# Changing a nanobody against LscR

Target, LscR: MQTTGSHGMNEILDQLRKEFATPCPSLSAVRERYFSHLSNDRNLLRKINAGRIDLKVSRTGGSRQGHPFVYLHDLAKYLSAIVTNRAA

Starting nanobody, numbered sequentially: QVQLQESGGGLVQPGGSLRLSCAASGDFDSAIAVGWYRQAPGHQRELVAVKALSGFIFYTESVKGRFTISRDNARKMVYLQMNSLKPEDTAVYYCNARRQIYGGGKITYYDYWGQGTQVTVSS

Backbone model:
């Protein structure tokens, strides 16, 4: 059930829900859609782990050996930060 | 530093179209997002459209299907094509560019704004 909004994050999350068939797409699916300039998941993970991309990545089974995926609410937080709605 | 200058605003009848242009100078190519915001009298500035370098595009619900944002890095231009204009679209429209700087283990965002261009939709 969707909660009432903040200044655009709920709208971004609604758009993401229409674009992905699952609330938790694989890292690969997210990369192909929104990080297509990065040729593989290893490059994306390297940037995330270095703190250059502020995106939370989850793993199946909660372990480092699990397959990486991204909750849409975490992707929405990232996209909201890079697209800003602040006025000076 | 990025400097932005909007043009293309004006008076138009309901149902009409306008194309806003935003000329950029300085370090525009590295901007992680470009966007258009608008401010009507007595209201806060609100997001209209944004295009991230990564390919993410977002439109506020009231303009979706009517407005199109685009970016031309070679010409250092940002555009907003506005179709099927309504009186509620009346506002000053501002171009925005957002840069990201990584340093000291953290990300800092810098926003650059144009001066604005007036769009008035009335009969």
């Amino acid at each position: 059930m969707q909660t009432t909004g903040s200044h655009g994050m709920n709208e971004i999350l609604d758009q993401l829900r229409k674009e992905f068939a699952t609330p938790c797409p694989s890292l690969s699916a997210v990369r192909e859609r929104y990080f297509s300039h990065l040729s593989n998941d290893r490059n994306l993970l390297r940037k995330i782990n270095a703190g250059r991309i502020d995106l939370k990545v989850s793993r199946t089974g909660g372990s480092r050996q699990g397959h990486p995926f991204v909750y849409l609410h975490d992707l929405a937080k990232y996209l909201s930060a890079i697209v800003t709605n602040r006025a000076a | 530093q990025v400097q932005l200058q909007e043009s293309g605003g004006g008076l138009v009848q309901p149902g009409g179209s306008l194309r806003l242009s935003c000329a950029a100078s300085g370090d525009f190519d590295s901007a992680i997002a470009v966007g258009w915001y608008r401010q009507a009298p007595g209201h806060q500035r609100e997001l209209v459209a944004v295009k991230a370098l990564s390919g993410f595009i977002f439109y506020t619900e009231s303009v979706k299907g009517r407005f199109t944002i685009s970016r031309d890095n070679a010409r250092k231009m940002v555009y907003l094509q506005m179709n099927s204009l309504k009186p509620e679209d009346t506002a000053v429209y501002y171009c925005n560019a957002r840069r990201q700087i990584y340093g000291g283990g953290k990300i800092t965002y810098y926003d650059y704004w144009g001066q604005g261009t007036q769009v008035t939709v009335s009969s």

All structures and binding outcomes here are computational predictions, not measurements.

## Step 1: tyrosine in place of Phe56

Q: What is the predicted binding consequence?

A: Decline. In the binder's CDR2, Phe56 rests against the target's Ile12, Tyr34 and Leu79. Tyrosine keeps these contacts, adds Val83 and hydrogen-bonds to Gln15, but its hydroxyl may suit this greasy patch poorly.

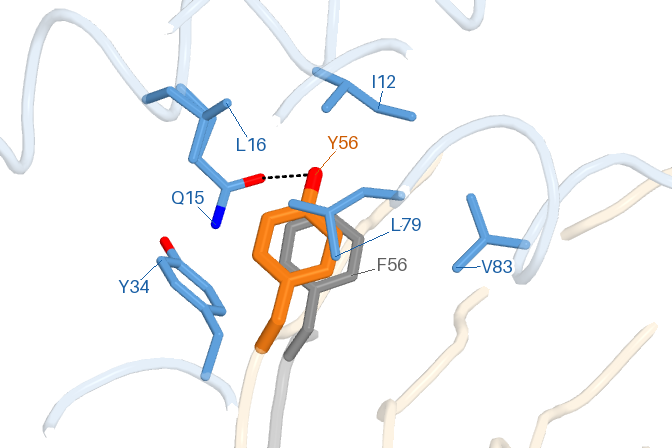
Tyrosine (orange) in place of Phe56 (gray), with target Ile12, Gln15, Tyr34 and Leu79 (blue). Here and below, any dashes link polar atoms that lie close in one sampled model; only those that persist from model to model count as bonds in the text.

## Step 2: histidine in place of Tyr109, arginine in place of Asp111

Q: This variant is predicted to outbind the running best. Agree or disagree?

A: Disagree; it fares far worse, with no reliable pose. In CDR3, Tyr109 covers the target's Ala81 and Ile82, and Asp111 touches Thr84. A smaller, more polar ring or the reversed charge could be responsible.

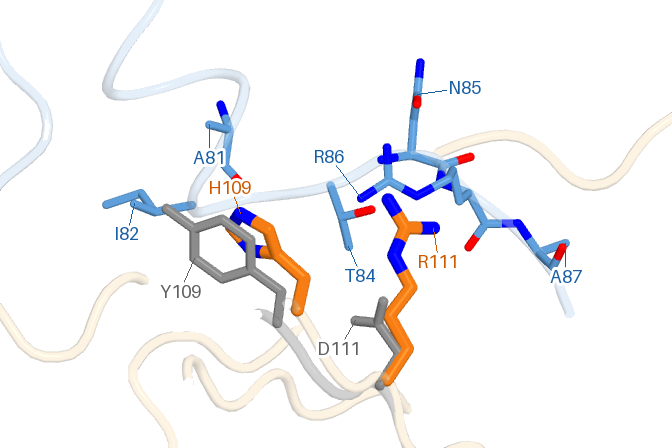
Histidine at 109 and arginine at 111, overlaid on the earlier pose by target Ala81, Ile82 and Thr84.

## Step 3: glutamine in place of Ile107, lysine in place of Tyr109

Q: Is this a predicted downgrade from the running best?

A: Yes, a large one, and its placement is uncertain. The original CDR3 residues lie against the target's Arg52, Ala81 and Ile82. Both replacements are polar and probably pack less well, though their effects cannot be separated.

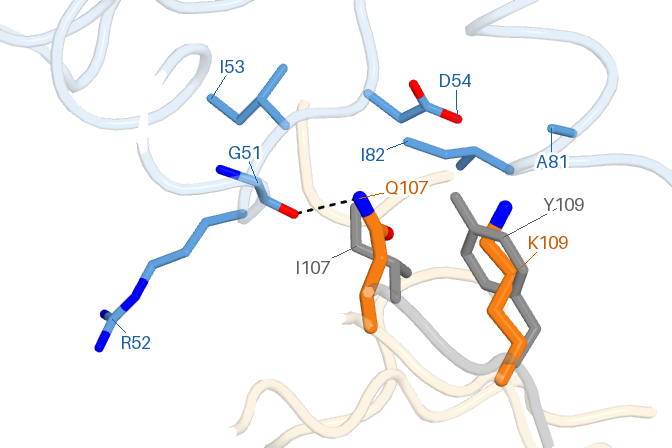
Glutamine at 107 and lysine at 109, with target Arg52, Ala81 and Ile82.

## Step 4: tyrosine in place of Phe58

Q: What effect on binding is expected?

A: None, roughly. Either ring at this CDR2 position meets the target's Glu11 and Ile12. Tyrosine adds a hydrogen bond to Glu11, perhaps only replacing bonds to water. The running best keeps Phe58.

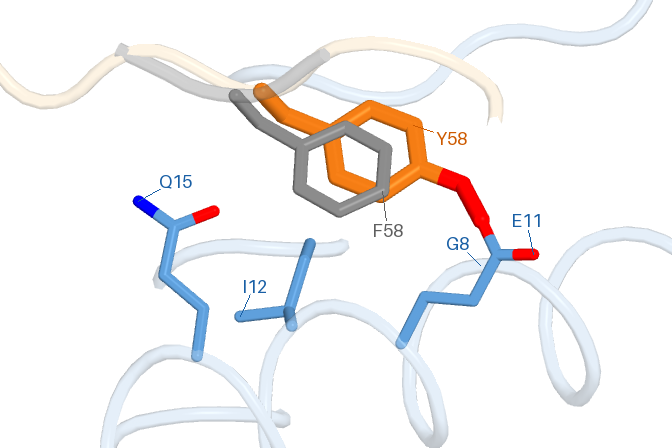
Tyrosine at 58, with target Glu11 and Ile12.

## Step 5: glutamate in place of Ile107

Q: Modelled binding beats the running best. Agree or disagree?

A: Disagree; it is far worse, without a dependable pose. An acid near the target's Arg52 might seem attractive, but isoleucine's nonpolar contact with that residue may matter more than pairing charges.

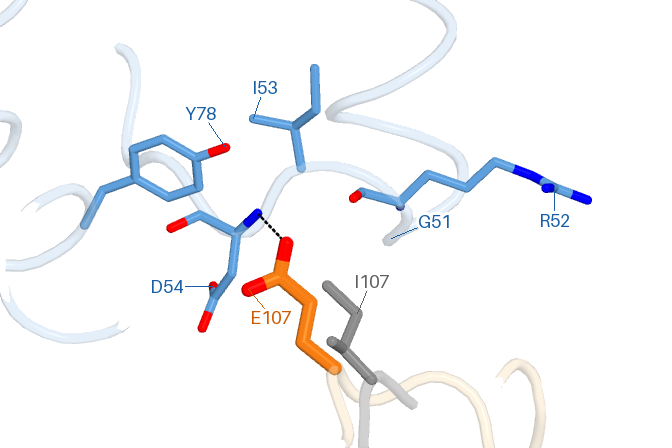
Glutamate at 107, with target Gly51 through Asp54.

## Step 6: tyrosine in place of Gln100

Q: Should we expect a downgrade in binding?

A: Yes, a steep one. Gln100, in CDR3, hydrogen-bonds to the backbone of the target's Arg52. The variant cannot be placed confidently; a bulky ring may be unable to reproduce that bond.

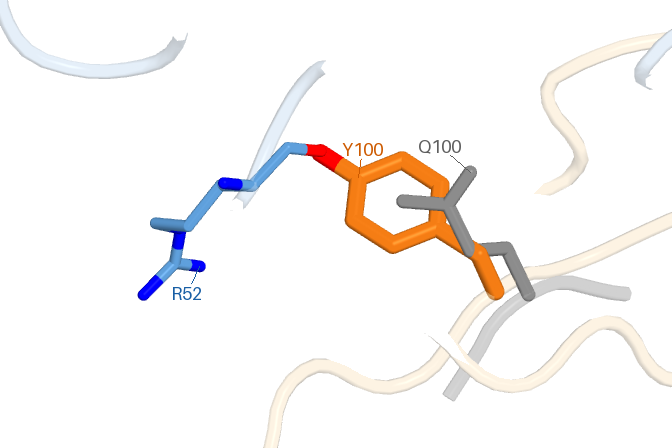
Tyrosine at 100, with target Arg52.

## Step 7: phenylalanine in place of Tyr102

Q: What verdict describes the predicted binding consequence?

A: Improvement. This CDR3 ring stays against the target's Gly51 and Arg52 while giving up a hydrogen bond to Ala50's backbone, which suggests that packing matters more than the hydroxyl. The binder's Arg98 also gains a bond to the target's Thr84 backbone, while Tyr37 loses one. Phe102 joins the running best.

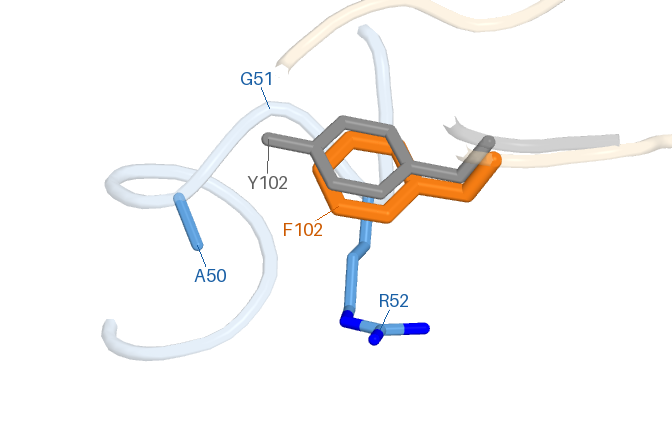
Phenylalanine at 102, with target Ala50, Gly51 and Arg52.

## Step 8: methionine in place of Ile32, glutamate in place of Ile107

Q: This pair improves predicted binding. Agree or disagree?

A: Disagree; it is much worse, with no trustworthy pose. Ile32, in CDR1, touches the target's Ile82, and Ile107 touches Arg52. Glutamate is already damaging alone, so methionine's effect remains unknown.

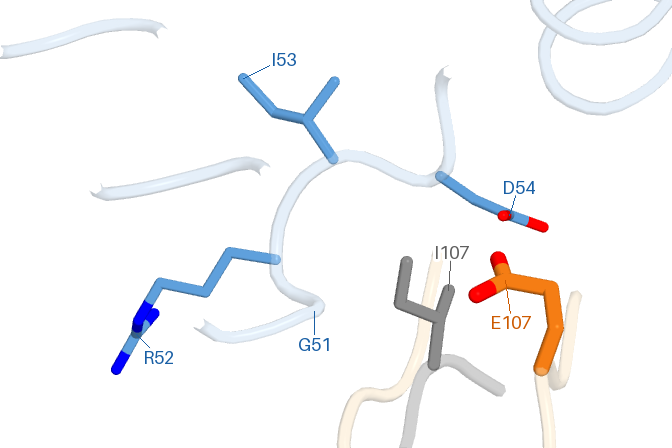
Glutamate at 107, overlaid on the earlier pose by target Gly51 through Asp54.

## Step 9: tryptophan in place of Ile107

Q: Does this count as a downgrade in computed binding?

A: Yes, a severe one, and the pose is unresolved. Tryptophan is hydrophobic but much larger than isoleucine, and may not fit beside the target's Arg52.

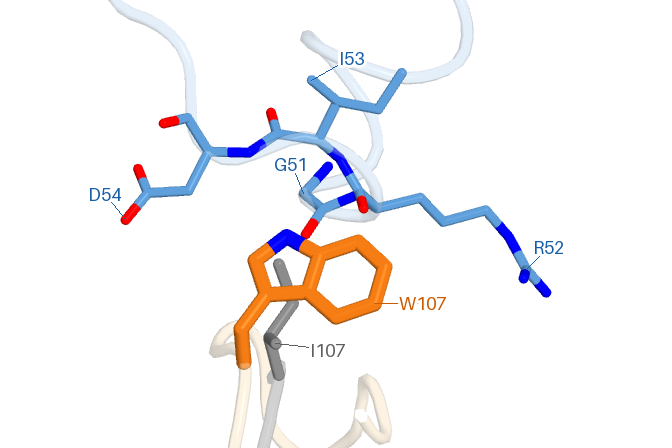
Tryptophan at 107, overlaid on the earlier pose by target Gly51 through Asp54.

## Step 10: glutamate in place of Phe58

Q: What happens to predicted binding?

A: Decline. The drop is large and no convincing pose emerges. Glutamate probably covers the target's Ile12 poorly and may repel its Glu11.

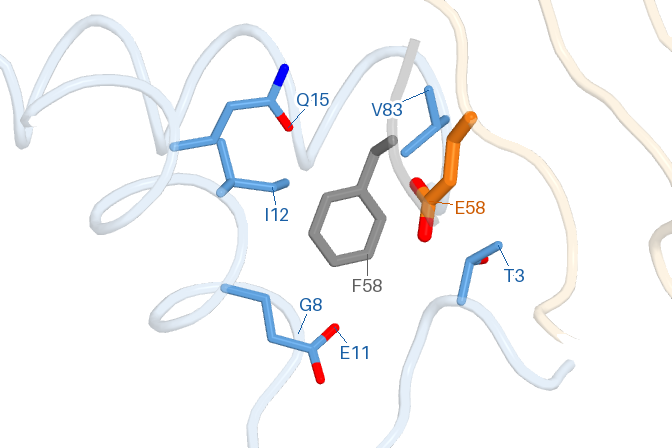
Glutamate at 58, with target Glu11 and Ile12.

## Step 11: leucine in place of Val50

Q: This variant is expected to outbind the running best. Agree or disagree?

A: Disagree; it does worse. Both residues contact the target's Val83 from CDR2. No lost contact explains the result, though leucine's extra bulk may fit less comfortably.

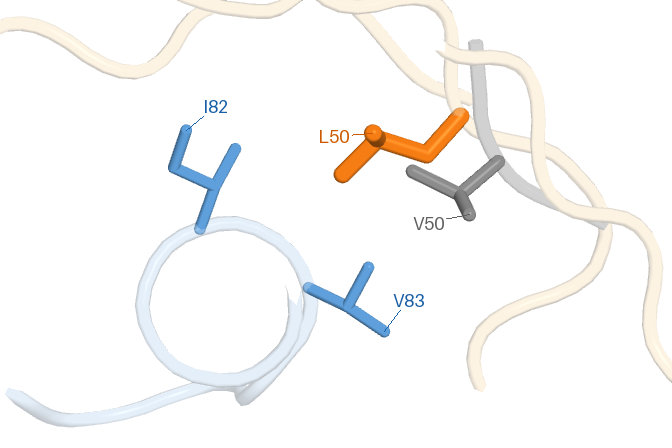
Leucine at 50, with target Ile82 and Val83.

## Step 12: leucine in place of Phe58, phenylalanine in place of Tyr109

Q: Is this pair a predicted downgrade?

A: No, an upgrade. Leu58 keeps the target's Ile12 but leaves Glu11. Phe109 covers Ala81 and Ile82, where tyrosine in the running best reaches only Ile82. Both put nonpolar side chains on nonpolar surfaces, and neither can be credited alone. Both carry forward.

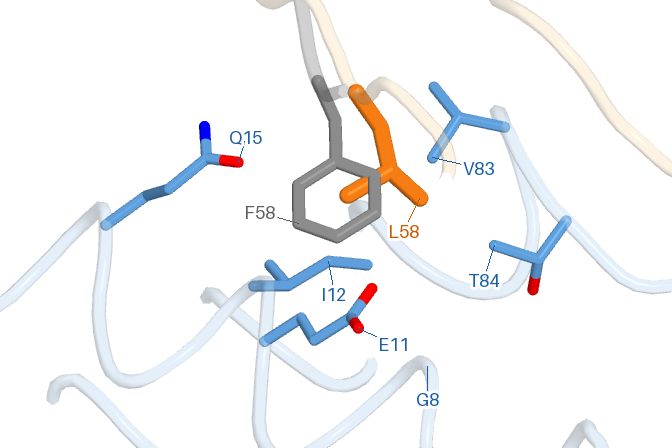
Leucine at 58, with target Glu11 and Ile12.

## Step 13: asparagine in place of Ser54

Q: What is the modelled binding consequence?

A: Improvement. The gain is large, although both CDR2 residues simply rest against the target's Tyr34. Elsewhere, the binder's Ala33 gains contact with Val83 and its Arg98 with Ile82, while Phe56 leaves Gln15. The binder may seat better, but the local contacts do not explain why. Asn54 is kept.

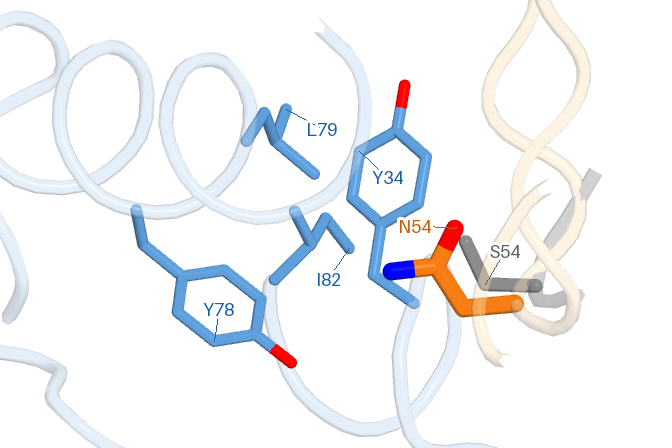
Asparagine at 54, with target Tyr34, Tyr78, Leu79 and Ile82.

## Step 14: methionine in place of Val50, valine in place of Asn54

Q: Predicted binding surpasses the running best. Agree or disagree?

A: Disagree; it is worse. Met50 still touches the target's Val83, and Val54 its Tyr34, but the Ala33 and Arg98 contacts just gained disappear as others form. Either extra bulk at 50 or losing asparagine could be the cause.

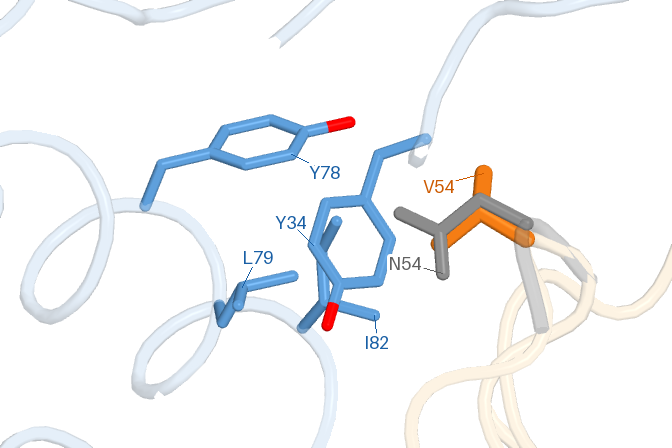
Valine at 54, with target Tyr34, Tyr78, Leu79 and Ile82.

## Step 15: threonine in place of Val50, leucine in place of Ile107

Q: Should this be considered a downgrade in predicted binding?

A: No, essentially a lateral move. Threonine, similar to valine in size, keeps the target's Val83 and hydrogen-bonds to its backbone. Leucine lies against Arg52, which Ile107 now only grazes. These conservative changes seem tolerated together, but neither is kept.

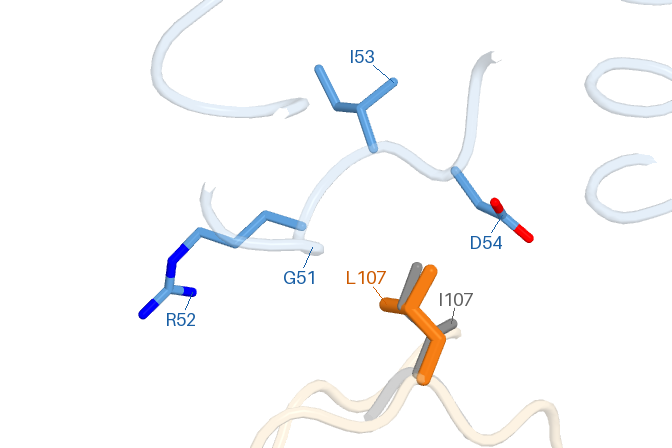
Leucine at 107, with target Gly51 through Asp54.

## Step 16: leucine in place of Val50, glutamine in place of Asp111

Q: Which word sums up the expected effect on binding?

A: Decline, and a large one. Leu50 still meets the target's Val83. Asp111 now touches and hydrogen-bonds to the target's Asn85, which glutamine hardly reaches. Leucine is unfavorable alone in step 11, and the lost bond plausibly adds to the cost.

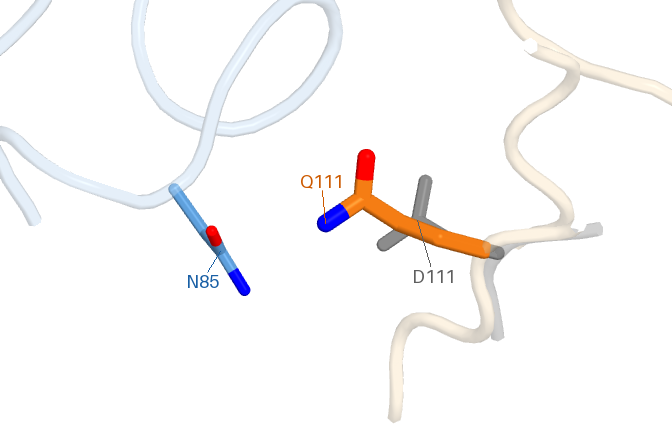
Glutamine at 111, with target Asn85.

## Step 17: serine in place of Gly55, valine in place of Ile107

Q: This variant is a better predicted binder. Agree or disagree?

A: Disagree; it is about equal. Gly55, in CDR2, scarcely meets the target, whereas serine hydrogen-bonds to its Arg33 backbone; Val107 contacts its Arg52. The pose shifts, bringing the binder's Leu53 onto Tyr34, Phe35 and Tyr78, but separating Ile57 from Gln15 and Leu58 from Ile12. Gains and losses appear to cancel, and the running best stands.

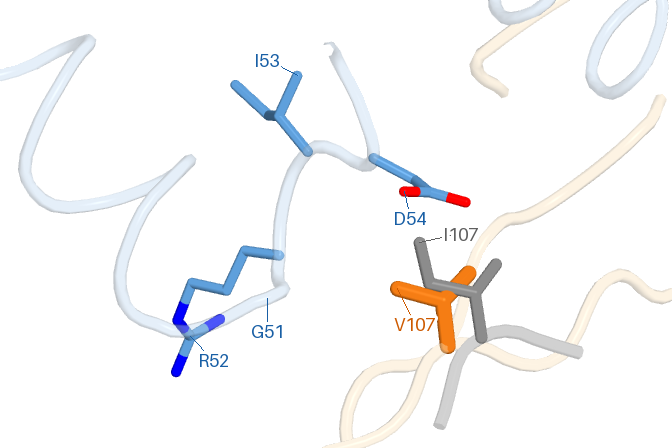
Valine at 107, with target Gly51 through Asp54.

## The final design

The overall best comes from step 13 and carries Asn54, Leu58, Phe102 and Phe109. It is predicted to bind far better than the start, with a confidently modelled interface.

Final sequence: QVQLQESGGGLVQPGGSLRLSCAASGDFDSAIAVGWYRQAPGHQRELVAVKALNGFILYTESVKGRFTISRDNARKMVYLQMNSLKPEDTAVYYCNARRQIFGGGKITFYDYWGQGTQVTVSS

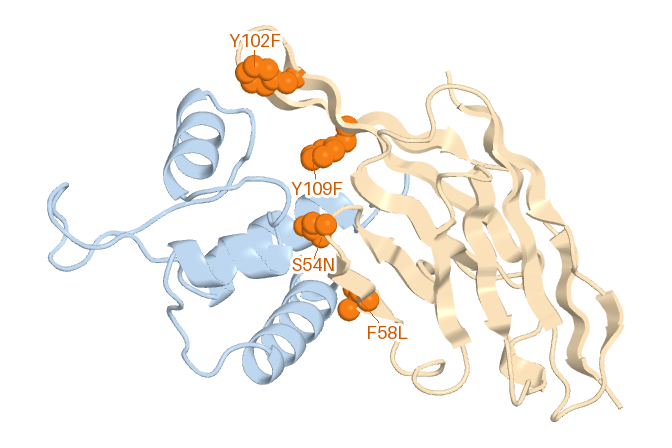
The final complex, with LscR pale blue, the nanobody pale orange and changed side chains as orange spheres.

## What LscR wants from a binder

The predictions favor nonpolar cover for the target's helices: binder Phe56 against Ile12, Tyr34, Leu79 and Val83, Leu58 against Ile12, Phe109 and Ile32 against Ile82, and a compact valine at 50 against Val83. Beside the target's Tyr34, they favor asparagine at 54.

At the target's Gly51–Arg52 loop, they favor phenylalanine at 102, a modest aliphatic residue at 107, and Gln100 bonding to the backbone. Other polar anchors in the model are binder Asp111 to Asn85, Arg98 to the Ala81 and Thr84 backbones, Tyr37 to the Val83 and Asn85 backbones, and Ile57's backbone to Gln15.

They disfavor glutamate at 58 or 107, tryptophan at 107, tyrosine at 56 or 100, and larger residues at 50. Histidine or lysine at 109 and replacements for Asp111 also fare poorly, though only tested in pairs. An added hydrogen bond does not by itself ensure better predicted binding.